# Mutating a nanobody against a TetR C-terminal domain

Target, a TetR transcriptional regulator protein (Proteobacteria-type C-terminal domain) from the Terrabacteria group: MNTAAANETPAEQIKYIALGALEDVRRQPEVFRFYLNLFTQPKLDPVVAKYSKMLMDEQARQFEVQTEMFKKLGVKNPRKRSLYFSSTLQGIMLMFSTYPDNFPLEEVKAQIIEEFCCL

Starting nanobody: QVQLQESGGGLVQPGGSLRLSCAASGFNFRPYIMGWFRQAPGKEREFVAASNRISGSTNYADSVKGRFTISTDNAKNTVYLQMNSLNSGDTAVYYCAAASGYSLLPDTAKSYLYWGQGTQVTVSS

The predicted pose of the binder on its target:
Amino acid sequence: MNTAAANETPAEQIKYIALGALEDVRRQPEVFRFYLNLFTQPKLDPVVAKYSKMLMDEQARQFEVQTEMFKKLGVKNPRKRSLYFSSTLQGIMLMFSTYPDNFPLEEVKAQIIEEFCCL
Amino acid sequence: QVQLQESGGGLVQPGGSLRLSCAASGFNFRPYIMGWFRQAPGKEREFVAASNRISGSTNYADSVKGRFTISTDNAKNTVYLQMNSLNSGDTAVYYCAAASGYSLLPDTAKSYLYWGQGTQVTVSS
Repeated sequence: MNTAAANETPAEQIKYIALGALEDVRRQPEVFRFYLNLFTQPKLDPVVAKYSKMLMDEQARQFEVQTEMFKKLGVKNPRKRSLYFSSTLQGIMLMFSTYPDNFPLEEVKAQIIEEFCCL
Repeated sequence: QVQLQESGGGLVQPGGSLRLSCAASGFNFRPYIMGWFRQAPGKEREFVAASNRISGSTNYADSVKGRFTISTDNAKNTVYLQMNSLNSGDTAVYYCAAASGYSLLPDTAKSYLYWGQGTQVTVSS
């Protein structure tokens, strides 16, 4: 159950997901790189496997709530749109976290919001 | 300014209860994960509990399961930790922490970008 921002519109909820993730990576890009490194390792290490499963389970729960936001926004294929949003957002976080001096984060942040939060 | 302010700590007898509060202010975004960590003297900071506002999930350290309950008041951006059946092993400084809800490990301190100053909980007879 998502009780955060009970009065927020679906567009605002999607916007705040993007803003939150991008602010986190802006403040500490090394934290995102740590997660990426952790989850791209082979699953031979039991500690890596445990945390990978915890993250995957949490991402699945978050994804269902996010997909409902897109459904309420009125898009034709909410699940596909939600997948594309998550993929785009993570791609931005990857690029910024590895190339922070050469990636125009504020401009791209505005673009992802325009692309996804008013459709 | 992003600020997390804990309250509700104090001295309590074994078997007693306390309720901690953490109010979040100054965010330009909505913190979707809020959690509690604790640090006893001479020990590493350890995870206690977390709540994910996006997924609705909660997570607890094994040492507190069944005794502690995390809850939120999202209208006030406040997270609570109800601590029951307290024992001496629960004596620590308790810290509130926050981050976005996207792709984080809730039981890992590195996942949290904003931290409070801490509130002391002391369990003694």

The site was mostly helical. The nanobody's CDR1 lay near target Y16 and E23, CDR2 near E58 and R61, and CDR3 spanned D24, Y35 and Q90. Numbering is sequential along each chain, not an antibody scheme, and mutations are always in the binder. All structures and binding changes came from a computational model, not from measurement.

## Contacts in the three loops

L105S, in CDR3, was predicted to weaken binding relative to the start. The leucine had nestled against target Y35, Y51 and L55, its backbone hydrogen bonding to Y35. The variant could not be placed reliably, but serine was probably too small and polar for this hydrophobic patch.

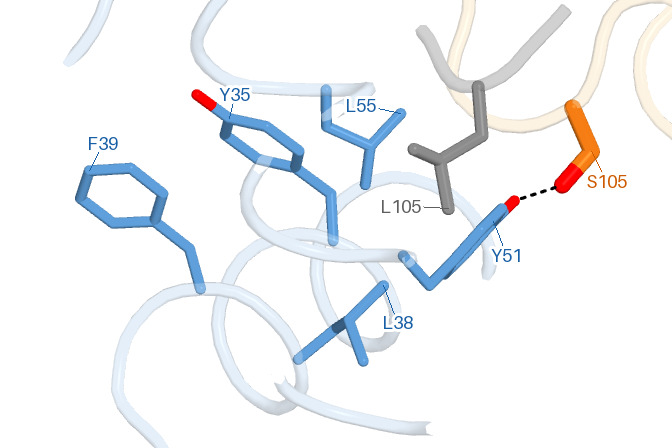
L105S beside target Y35, Y51 and L55, with the old side chain gray, the new one orange and target residues blue. Each close-up shows one of several predicted models, with close polar atoms joined by dashes; the description keeps to bonds found in a majority of the models.

R53I with S57D, both in CDR2, scored far below the start. R53 had only grazed the target's N-terminus, while S57 had hydrogen bonded to target E58 and touched R61. No dependable structure emerged. Aspartate may have repelled E58, although the two mutations were not separated.

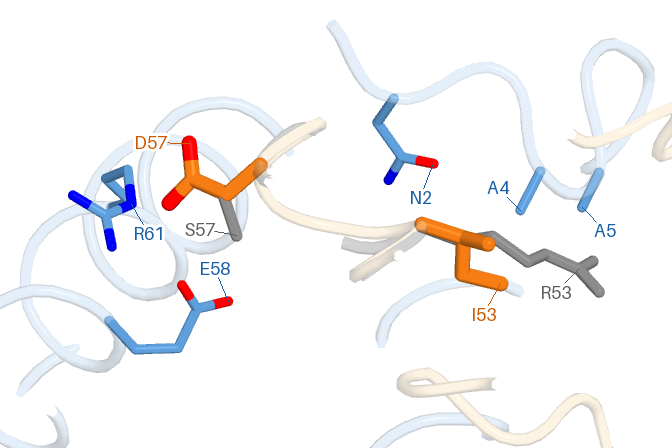
R53I and S57D laid onto the earlier pose, near target N2, A4, E58 and R61.

I54V with L105F was a poorer predicted binder than the start. In CDR2, valine kept target Q62 and added V65. Phenylalanine retained target Y35 and Y51 and reached L38, but lost L55 and the backbone hydrogen bond. Together with the serine result, this suggested that shape mattered at 105, though I54V may have contributed.

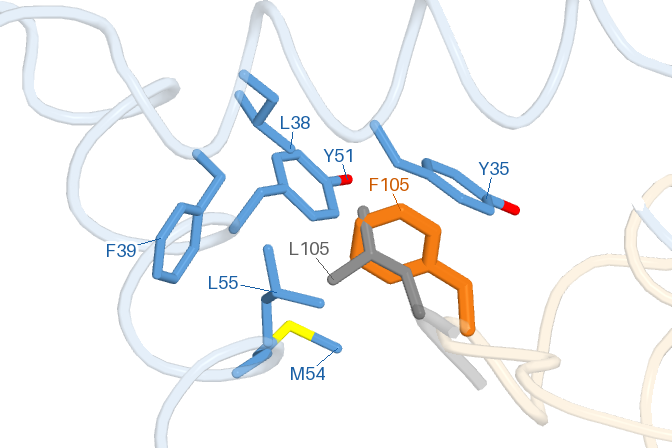
L105F among target Y35, L38, Y51 and L55.

F29I with D107S was strongly disfavored by the calculation, leaving the start in place. The CDR1 phenylalanine had rested on target G20 and E23, whereas D107 in CDR3 only brushed Y51 and M54. The new pose was uncertain. A flat ring may cover the helix at a glycine better than a branched side chain, but either mutation could have been responsible.

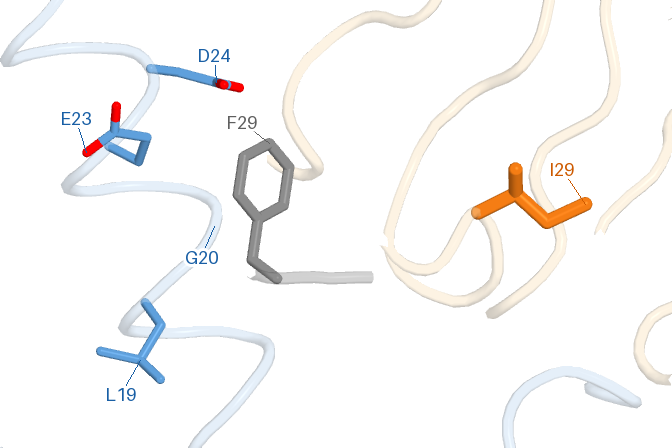
F29I laid onto the earlier pose, beside target L19, G20, E23 and D24.

## Around target D24, E58 and the N-terminus

T108L with L113S, both in CDR3, scored above the start and became the best design so far. T108 had hardly reached target Y51, while leucine met F34. At 113, leucine had leaned on polar target D24 and Q28; serine hydrogen bonded to both, and its backbone bonded to R27. Each new side chain plausibly matched its neighbors better, so neither earned sole credit.

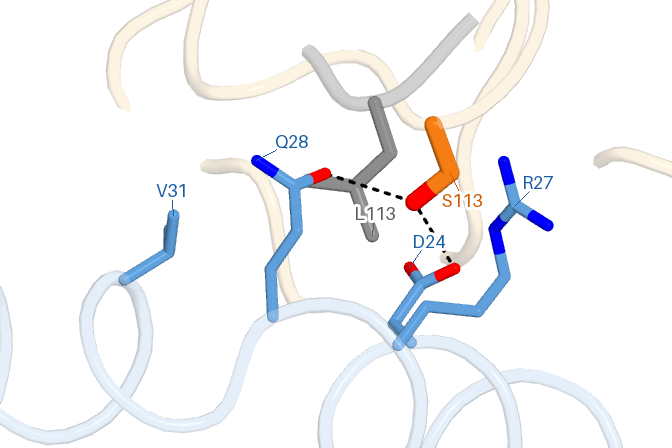
L113S beside target D24, R27 and Q28.

With S57L and G101E added, predicted affinity was far lower. Leucine touched target R61 but could not keep the serine's hydrogen bond to E58. In CDR3, glutamate lay against hydrophobic target I17, and the glycine's backbone bond to Q62 disappeared. Either lost bond, or a charge beside I17, could have been costly.

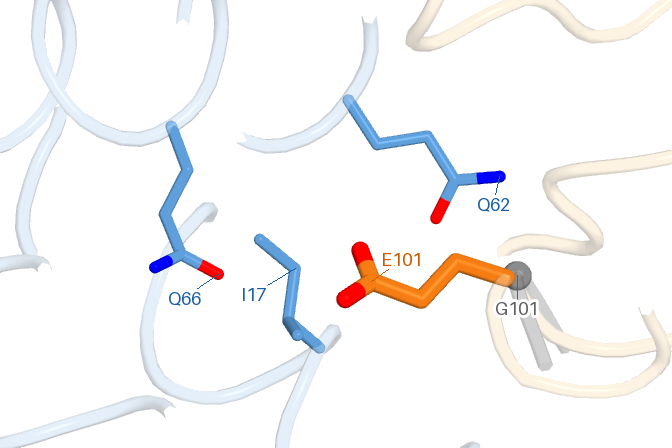
G101E near target I17, Q62 and Q66.

S55D alone scored below the best design so far. This CDR2 serine had hydrogen bonded to target E58 and touched R61 and Q62. Aspartate formed a salt bridge with R61, but both position 55 and binder S57 lost their bonds to E58. The ion pair apparently did not repay the loss of hydrogen bonds to that acid.

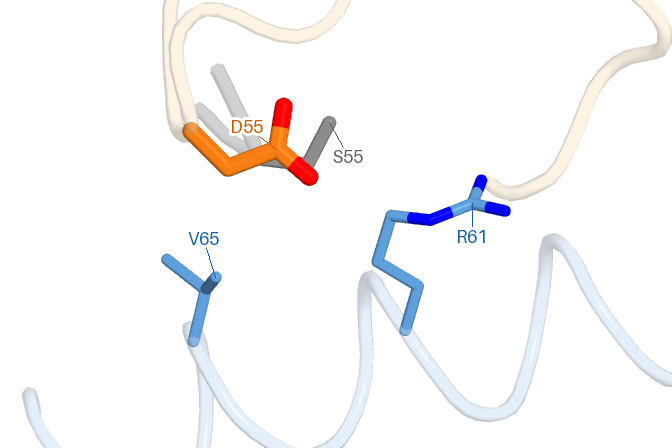
S55D near target R61 and V65, with the old binder laid onto the new pose.

R30N with R53Y was also predicted to weaken binding. R30 in CDR1 had formed a salt bridge with target E8 and contacted Y16, and asparagine scarcely reached either. Tyrosine improved on R53's glancing contact, lying along target T3 to A5 and bonding to the A5 backbone. Those gains at a probably flexible terminus may not have offset the lost salt bridge.

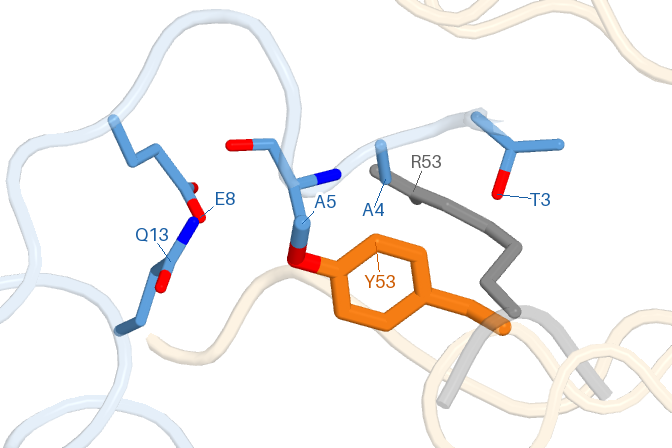
R53Y beside target T3, A4, A5 and E8.

S100R with Y114E, both in CDR3, left predicted affinity about level, and neither was kept. Arginine replaced the serine's side-chain hydrogen bond to target D24 with a salt bridge, but came close to positively charged R27. Glutamate turned the tyrosine's contact with R27 into another salt bridge. Repulsion and the cost of stripping water from charges may have canceled the gains.

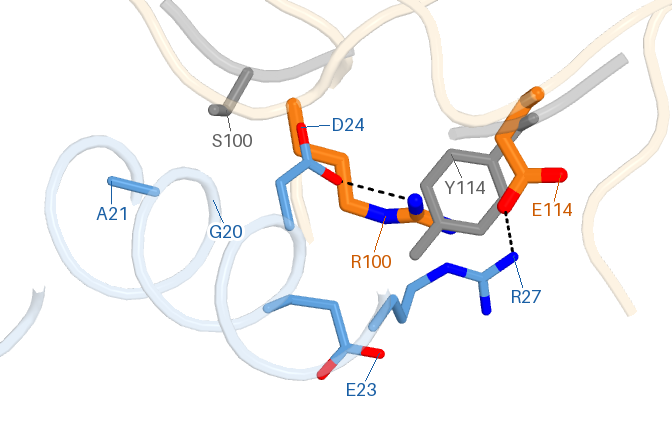
S100R and Y114E near target G20, E23, D24 and R27.

## CDR1 and CDR3, from target Q62 to F34

Y32R with D107E was favored by the calculation and became the best design so far. The CDR1 tyrosine had bonded to target E8 and touched Y16; arginine instead hydrogen bonded to Q62. D107 had no consistent partner, and glutamate only skimmed target M54. Meanwhile, binder G101 switched its backbone bond from target Q62 to D24. Arginine's long polar reach may have helped, but it was not tested alone.

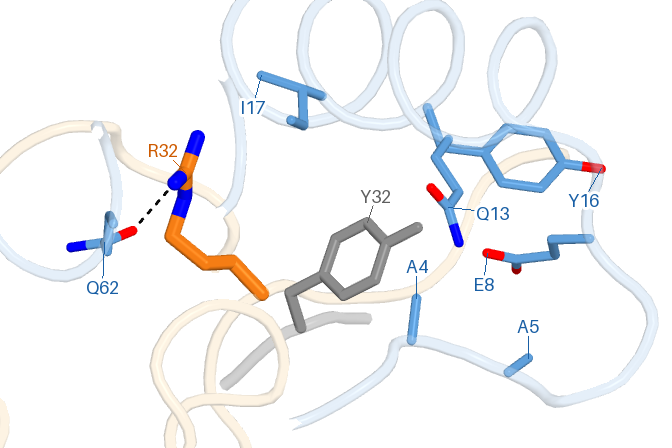
Y32R among target E8, Y16, I17 and Q62.

G101V scored far below that new design. Valine kept the backbone bond to target D24 and added side-chain contact there, while binder K110 lost target Q28 and F34. These contacts did not readily explain so large a drop. Since glutamate here had also appeared in a much poorer predicted binder, the loop may have needed glycine's small size or backbone freedom.

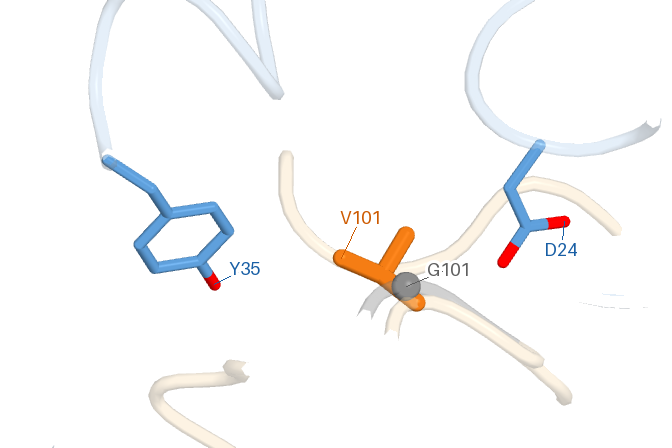
G101V with target D24 and Y35.

K110Y with S113Q gave a poorer predicted binder than the best design so far. Tyrosine kept target F34 and added V31, but lost the lysine's backbone bond to Q28. Glutamine bonded to target Q28 and kept the backbone bond to R27, yet gave up the serine's hydrogen bond to D24. The extra bulk at one or both positions may have fitted less well.

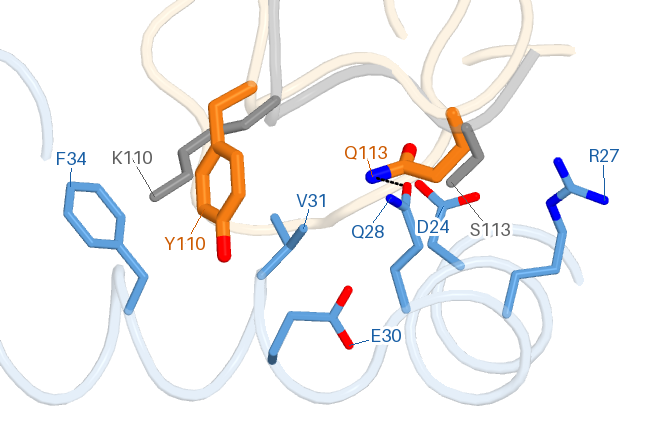
K110Y and S113Q near target D24, R27, Q28, V31 and F34.

## CDR3 between target Q90 and Y35

Y102D was predicted to strengthen binding and was carried forward. The tyrosine had hydrogen bonded to target S86 and pressed against S86, L89 and Q90. Aspartate simply hydrogen bonded to Q90. Elsewhere, binder I54 gained target I17, and binder L108 lost F34. The contacts alone did not account for the gain, though a short polar group may have seated more easily than the ring.

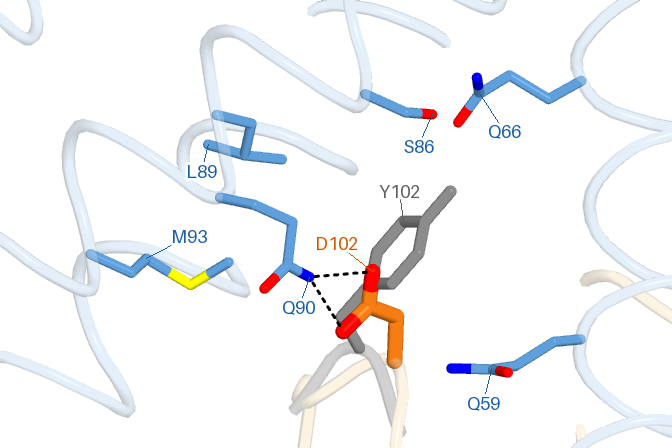
Y102D near target S86, L89, Q90 and M93.

Predicted affinity was far lower when S103P was added. Serine had hydrogen bonded to target Q59, whereas proline made only faint contact with L55 and Q62. Binder F29 and R30 also lost contacts over in CDR1. Proline has no hydroxyl and constrains the backbone, so it probably both removed a bond and shifted the fit.

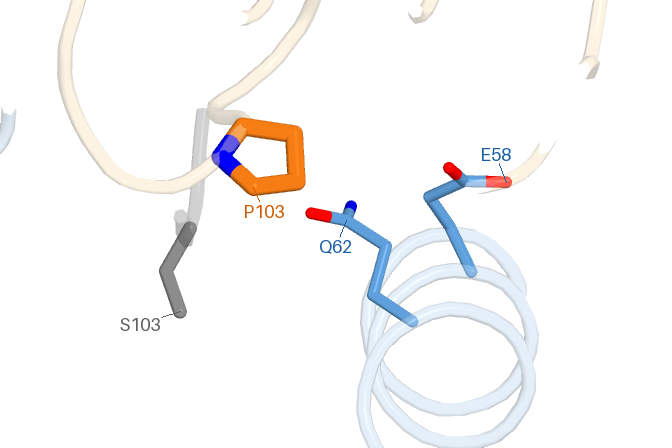
S103P near target E58 and Q62, with the old binder laid onto the new pose.

L104F scored below the Y102D design. The ring kept leucine's contact with target Y35 and added L55, but binder D102 lost its bond to Q90 and binder R53 its salt bridge to E8. The larger side chain may have nudged these polar partners apart.

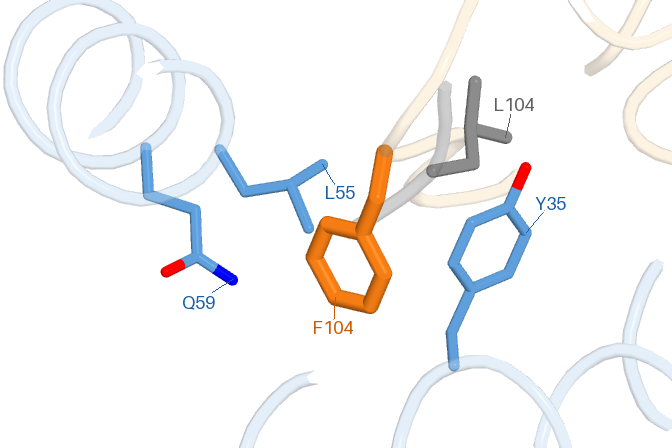
L104F beside target Y35, L55 and Q59.

## The whole interface

The best design overall carried Y32R, Y102D, D107E, T108L and L113S. It scored far above the start, with a confidently modeled interface.

Final nanobody: QVQLQESGGGLVQPGGSLRLSCAASGFNFRPRIMGWFRQAPGKEREFVAASNRISGSTNYADSVKGRFTISTDNAKNTVYLQMNSLNSGDTAVYYCAAASGDSLLPELAKSYSYWGQGTQVTVSS

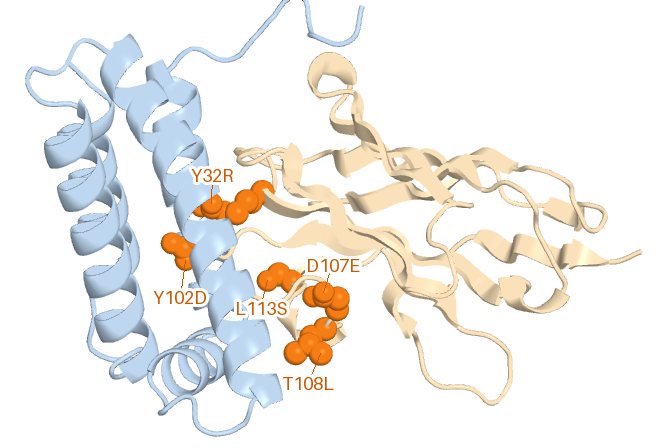
The final complex, with the target pale blue, the binder pale orange and side chains that differ from the start as orange spheres.

The predictions favored leucines at binder positions 104 and 105 against the target's Y35 patch, and small hydrogen-bonding side chains around them: S103 for target Q59 and D102 for Q90. Glycine was preferred at 101, its backbone bonding to target D24. In CDR2, the favored arrangement offered target E58 hydrogen bonds from N52, S55 and S57, with I54 covering nearby hydrophobic residues.

Support was less direct for positions changed only in pairs. There, the predictions leaned toward a ring at 29 over target G20, arginine at 30 for E8, arginine at 32 for Q62, and serine at 113 for D24.

They argued against acids near target E58, larger residues at 101, proline at 103, serine at 105, and phenylalanine at 104 or possibly 105. Extra salt bridges and bulk were no guarantee of higher predicted affinity, especially when they displaced existing hydrogen bonds.